Biochemist: This site mixes exposed hydrophobic side chains with arginines and lysines on a largely helical surface. How can a nanobody cover the greasy parts without stranding the charges? The target is a COX assembly mitochondrial protein from Zoopagales, possibly just one domain of it.

The target sequence is: MHTLTRQEEEQLLTEFQKRARKHCDPAIKAFADCATGRTVSVIWACRPLQREMNACLKSYGESGELERMKLELLRQKRARAAAASQASTAETRSE

The starting nanobody, numbered sequentially along its chain, is: EVQLVESGGGLVQPGGSLRLSCAASGRIYDADFLGWFRQAPGKGRELVASITTSYGVTYYPDSVEGRFTISRDNAKRMVYLQMNSLRAEDTAVYYCAAVEDDDDIFLIVYWGQGTQVTVSS

This is the structural model for those sequences.
């Protein structure tokens, strides 16, 4: 049974973060723009935007996208391993 | 009991690098949003980096994209800002901030005291 390496897990999380950023970019930018130039007034002026950003990120995470990405990478690893095993078996038979 | 303490500021030459640290005490480290803001003389505070507690999604405005990197150390409850390729316009007081949603009443923003970054030749 194949598992992901630490490098593969880190790459997967990085790619997930990029996708989440792109998916929620309007909400993230809206909050960031609201927060810029504010110190005290962020308390009530930017609250709806912060909630919208968090809701988008939570919804994206709860969609199961990270798990789907993990399963797809594992399928690719298994397919490569199976192809390599078939080539090795064919080589052994010819001897 | 709620504290954000910045450190690591200083004087640096253009093109140089500097790493800022923010120690977050109590529940503040678990806030939904942690970030770095900067305030140049005579200007308002500008968000320069943020990271969400869920999934670690980062954001940077165009002015620092590719030069600044926010990161966390959960074991130490530290937030970092790595600043590379520094320019004179990056000269500012840098503040660590945490944003917490207090139920349905208010959005609470916690600020540190700030750390000075000066970029000069």
């Amino acid at each position: 049974m194949h598992t992901l390496t630490r490098q593969e897990e880190e790459q997967l999380l990085t790619e997930f973060q990029k996708r989440a950023r792109k998916h929620c970019d309007p909400a993230i930018k809206a909050f960031a723009d609201c927060a810029t130039g504010r110190t005290v007034s962020v308390i009530w002026a930017c609250r709806p935007l912060q909630r919208e950003m968090n809701a988008c990120l939570k919804s994206y995470g709860e969609s199961g996208e990270l798990e789907r990405m993990k399963l797809e990478l594992l399928r690719q690893k298994r397919a490569r391993a199976a192809a390599a095993s078939q080539a090795s078996t064919a080589e052994t038979r010819s001897e | 009991e709620v504290q954000l303490v910045e450190s690591g500021g200083g004087l640096v030459q253009p093109g140089g690098s500097l790493r800022l640290s923010c120690a977050a005490s109590g529940r503040i480290y678990d806030a939904d949003f942690l970030g770095w803001f900067r305030q140049a003389p005579g200007k308002g505070r500008e968000l320069v980096a943020s990271i969400t507690t869920s999934y670690g999604v980062t954001y940077y405005p165009d002015s620092v994209e590719g030069r600044f990197t926010i990161s966390r150390d959960n074991a130490k409850r530290m937030v970092y800002l790595q600043m590379n390729s520094l320019r004179a316009e990056d000269t500012a007081v840098y503040y660590c901030a945490a944003v917490e949603d207090d139920d349905d009443i208010f959005l609470i923003v916690y600020w540190g005291q700030g750390t000075q970054v000066t970029v000069s030749s």

Structural biologist: Every structure and outcome here is computed, with effects inferred by comparing predicted interfaces, and nothing is measured. Each design is compared with the parent sequence, meaning the best so far.

Biochemist: True or false: Y55H, in the nanobody's CDR2, would favor binding.

Structural biologist: False; it is predicted to disfavor binding. Y55 rests against target F16 and G61, with a backbone hydrogen bond to Q17. The histidine design cannot be placed reliably. Its smaller, more polar ring may suit that hydrophobic surface poorly.

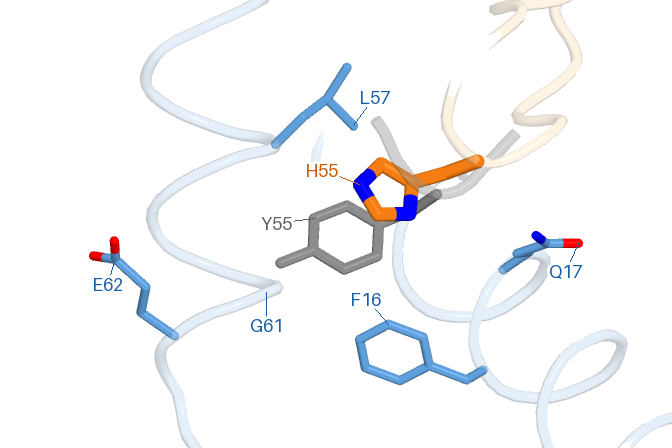
Y55H near target F16, Q17 and G61, with the old side chain gray, the new one orange and target residues blue. Dashes in these pictures mark polar contacts in a single prediction; only those that persist from model to model count as bonds in the text.

Biochemist: I'm worried I105P in CDR3 might wreck binding. Should I be?

Structural biologist: No, it seems to leave predicted binding alone. Both residues make a backbone hydrogen bond to target R47, so the isoleucine side chain appears dispensable.

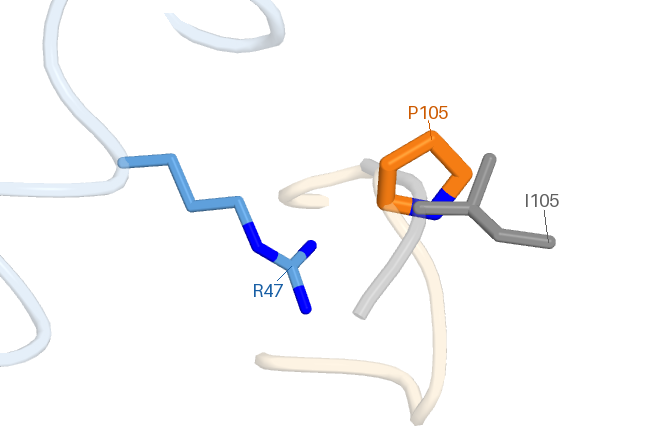
I105P beside target R47.

Biochemist: Judge Y59E in CDR2: does binding drop?

Structural biologist: Yes, it drops in the prediction. Y59 lies across target R21, I28, K29 and A32, while the glutamate design has no dependable docking position. An acid might seem suited to those basic neighbors, but probably cannot replace the ring's broad packing surface.

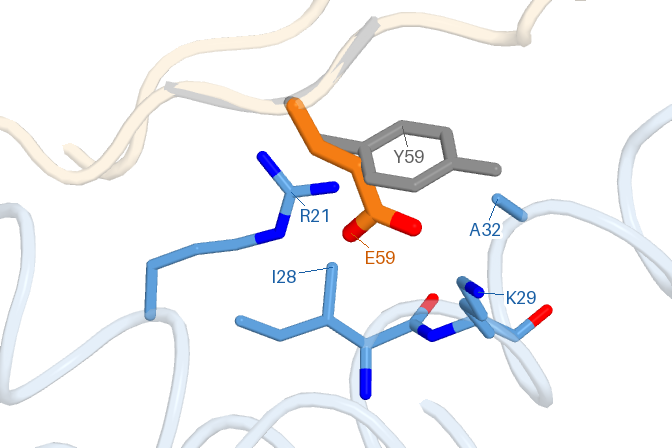
Y59E overlaid on the parent's pose, with target R21, I28, K29 and A32.

Biochemist: Does F106Y in CDR3 gain or lose affinity?

Structural biologist: Neither; predicted affinity is conserved. Phenylalanine contacts target I43 and W44, and tyrosine keeps only W44, at no evident cost.

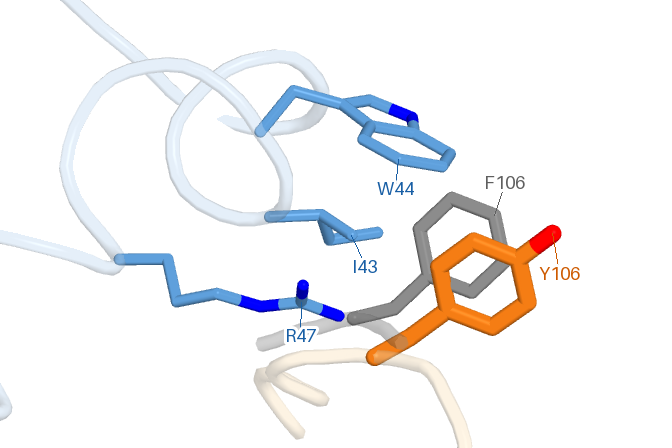
F106Y with target I43, W44 and R47.

Biochemist: True or false: I105W would favor binding.

Structural biologist: False; modelled binding is unaffected. Tryptophan keeps the backbone hydrogen bond to target R47 and adds no contact. As with proline, the side chain seems to matter little.

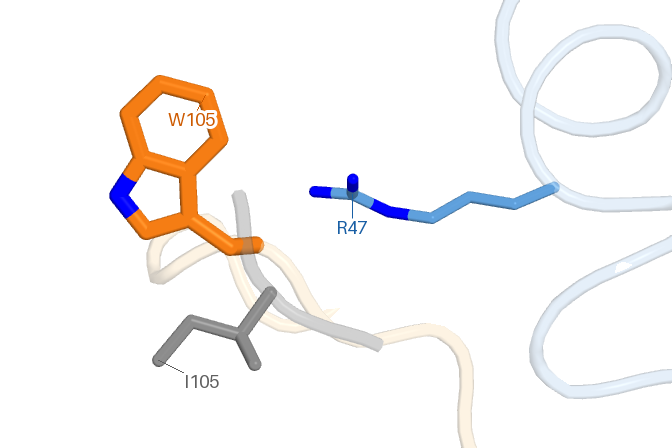
I105W beside target R47.

Biochemist: Should I worry about D104E in CDR3?

Structural biologist: No, binding is expected to stay level. D104 only grazes target R47 and R51, and the longer glutamate makes no lasting contact. Nanobody L107 picks up target V42, without a clear benefit.

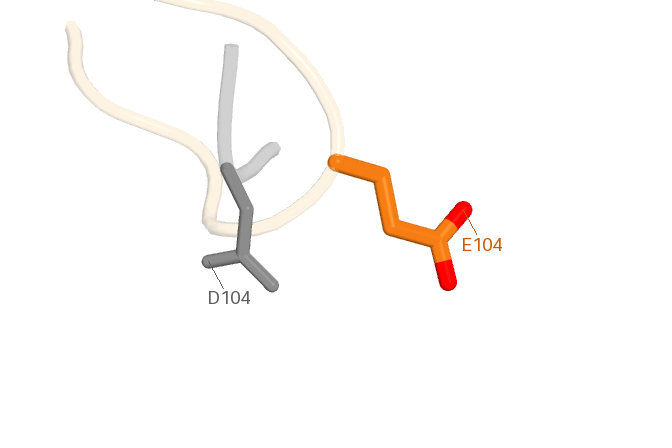
D104E with the earlier binder overlaid on the new pose and no target residue close enough to draw.

Biochemist: Judge F106G: does binding drop?

Structural biologist: No, it holds steady in the model. Glycine gives up the packing against target I43 and W44 and merely brushes R47, and nanobody I105 loses its hydrogen bond to that arginine. The contacts don't explain why this costs nothing, but the ring appears optional.

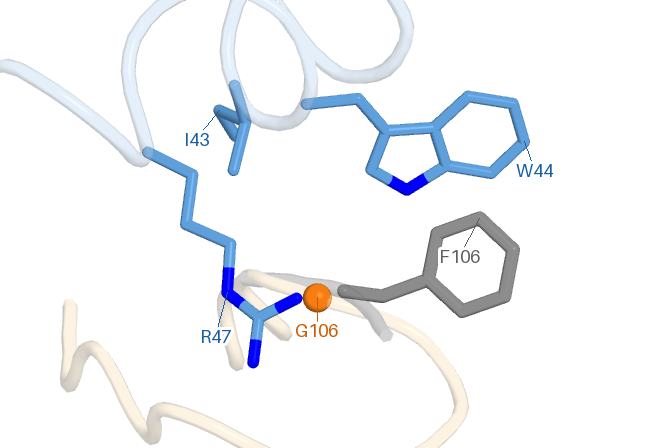
F106G with target I43, W44 and R47.

Biochemist: Does D101F in CDR3 gain or lose affinity?

Structural biologist: It loses predicted affinity. D101 forms salt bridges with target R47 and R51, and with phenylalanine the complex becomes uncertain. Removing the arginines' negative partner is the likely cause, though added bulk may contribute. The starting nanobody remains the parent sequence.

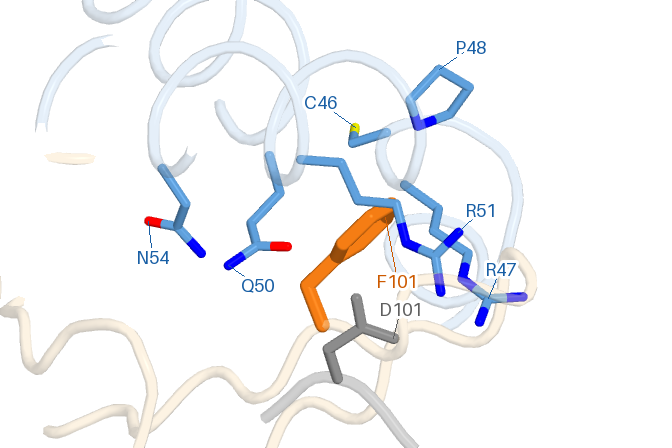
D101F overlaid on the parent's pose, near target R47, Q50 and R51.

Biochemist: True or false: S54I in CDR2 would favor binding.

Structural biologist: True, according to the prediction. Serine has no persistent partner, whereas isoleucine reaches target L57 and K58. It plausibly buries hydrophobic surface against the leucine and the lysine's carbon chain. This design becomes the parent sequence.

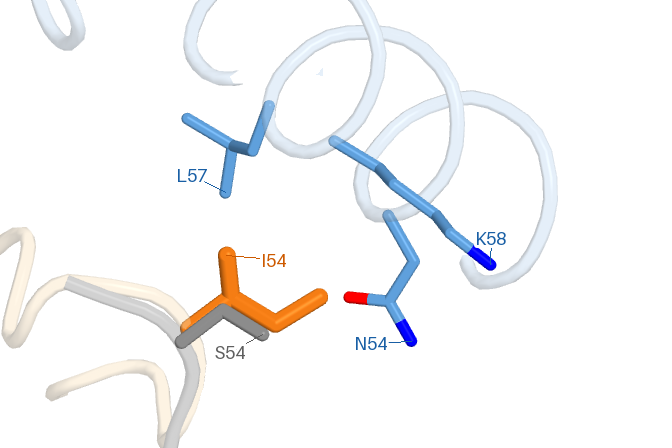
S54I with target N54, L57 and K58.

Biochemist: I'm worried Y55L might hurt binding. Should I be?

Structural biologist: No, it is predicted to enhance it. Leucine retains tyrosine's contacts with target F16 and G61 and the backbone hydrogen bond to Q17, and adds L57 and Y60. Given the histidine result, shrinking the side chain isn't enough; a branched, nonpolar shape seems to fit best. This mutation is kept too.

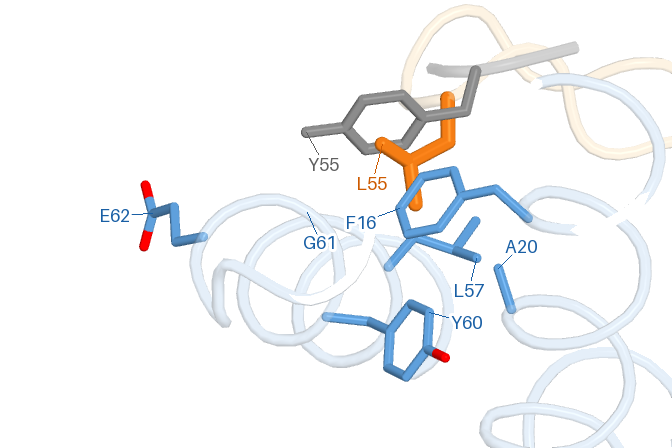
Y55L among target F16, L57, Y60 and G61.

Biochemist: Judge T58G in CDR2: does binding drop?

Structural biologist: Yes, computed binding drops. Either residue only skims target R21, so contacts offer no explanation. Glycine might loosen the strand carrying nanobody V57 and Y59.

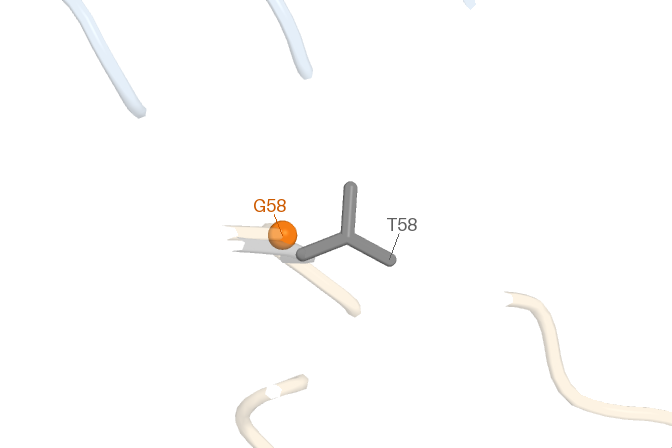
T58G, with no target residue close enough to draw.

Biochemist: Does F33Y in CDR1 gain or lose affinity?

Structural biologist: It gains predicted affinity and joins the parent sequence. Both rings sit against target F31 and M53. The hydroxyl has no identified partner, so the source of the gain is unclear.

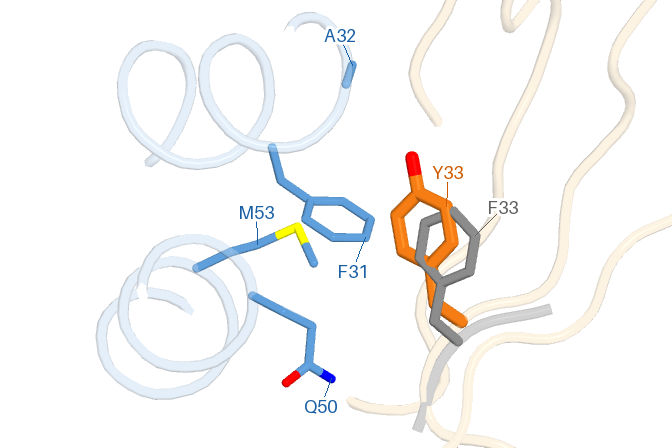
F33Y with target F31, A32, Q50 and M53.

Biochemist: True or false: V57S in CDR2 would favor binding.

Structural biologist: False; it is predicted to disfavor binding strongly. The nanobody's valine nestles against target R21 and L57, and the serine design yields no trustworthy arrangement. A small polar group probably cannot cover the leucine and the arginine's nonpolar stem.

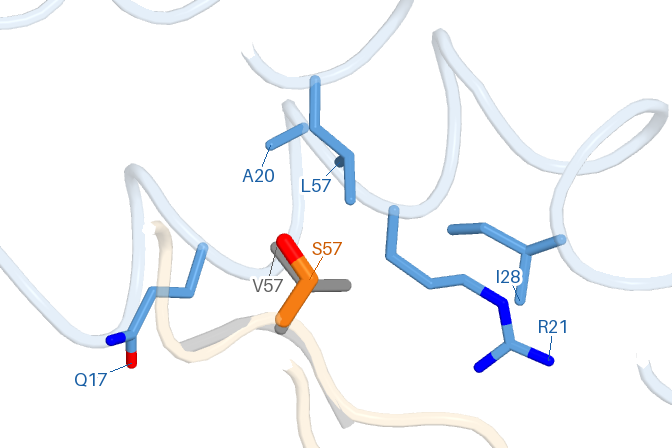
V57S overlaid on the parent's pose, with target A20, R21, I28 and L57.

Biochemist: Should I worry about V99I/F106G/V109A, all in CDR3?

Structural biologist: No, together they should enhance modelled binding, and all three are kept. I99 maintains valine's contact with target F31. G106 again abandons target I43 and W44, just brushing R47, while position 109 shifts from target V42 to I43. The loop may settle more snugly, but no single mutation can be credited; F106G alone was neutral in an earlier parent.

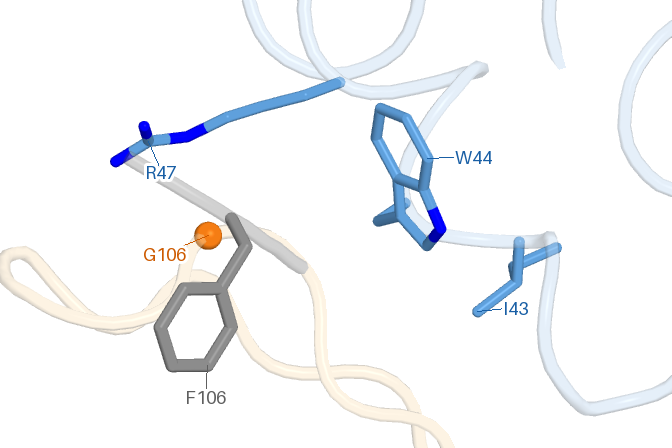
F106G, one of the three mutations, with target I43, W44 and R47.

Biochemist: Judge L107F in CDR3: does binding drop?

Structural biologist: No, predicted binding holds steady. Leucine touches target F31, I43, W44, C46, R47 and Q50. Phenylalanine retains only W44, R47 and Q50, and nanobody D102 loses its backbone hydrogen bond to R47. The contacts don't account for the tie, and leucine stays.

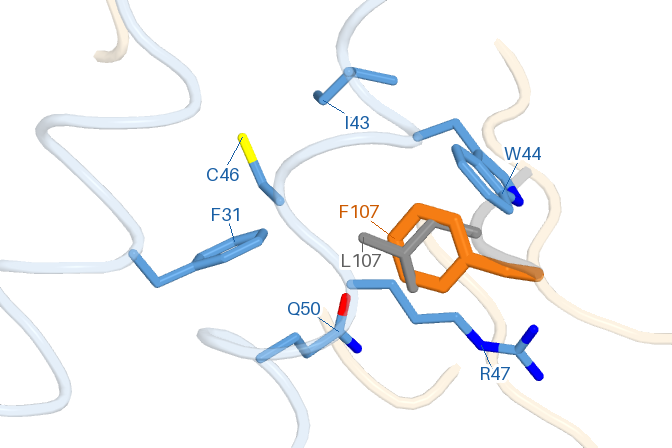
L107F among target F31, I43, W44, C46, R47 and Q50.

Biochemist: Does L55Y gain or lose affinity against the parent sequence?

Structural biologist: It loses affinity in the prediction. Tyrosine keeps target F16, L57, G61 and the backbone hydrogen bond to Q17, but loses Y60. That supports the inference that leucine fits this patch better.

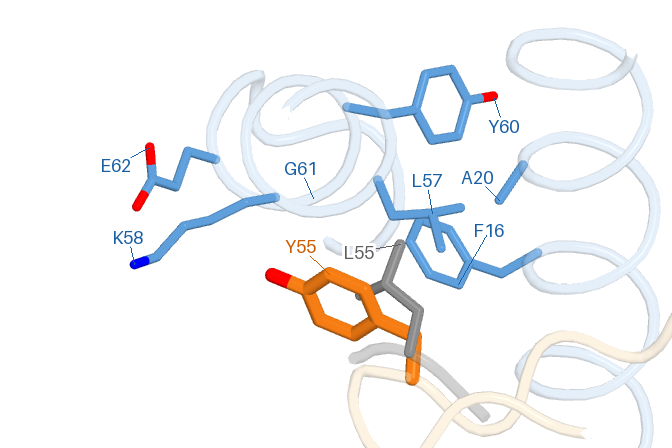
L55Y among target F16, L57, Y60 and G61.

Biochemist: Which design comes out best overall?

Structural biologist: The one carrying F33Y/S54I/Y55L/V99I/F106G/V109A. It is predicted to bind far better than the start, with a confidently modelled interface.

Its sequence is: EVQLVESGGGLVQPGGSLRLSCAASGRIYDADYLGWFRQAPGKGRELVASITTILGVTYYPDSVEGRFTISRDNAKRMVYLQMNSLRAEDTAVYYCAAIEDDDDIGLIAYWGQGTQVTVSS

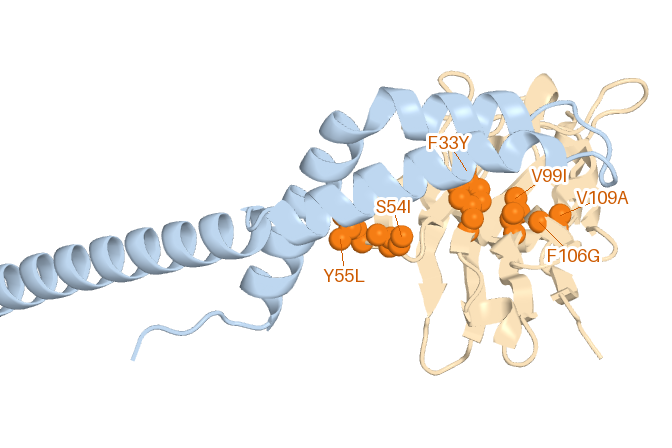
The final complex, with the target pale blue, the binder pale orange and side chains that differ from the start as orange spheres.

Biochemist: So what does this target want from a binder?

Structural biologist: The predictions favor hydrophobic coverage by CDR2: nanobody I54, L55 and V57 around target L57, with L55 reaching F16 and Y60, and aromatic Y59 across target I28, K29 and A32. They prefer tyrosine at nanobody position 33, against target F31 and M53, and an acid at 101 to meet target R47 and R51.

In CDR3, they favor I99, G106 and A109 as a set, with a hydrophobic residue at 107 beside target W44. Positions 104 to 106 tolerate the single mutations tried. Framework residues F37, R45, E46 and L47 also meet the target, around A32 to G37, though their importance is untested.

The predictions argue against histidine or tyrosine at nanobody position 55, glycine at 58, glutamate at 59, phenylalanine in place of the acid at 101 and, most strongly, serine in place of the nonpolar valine at 57.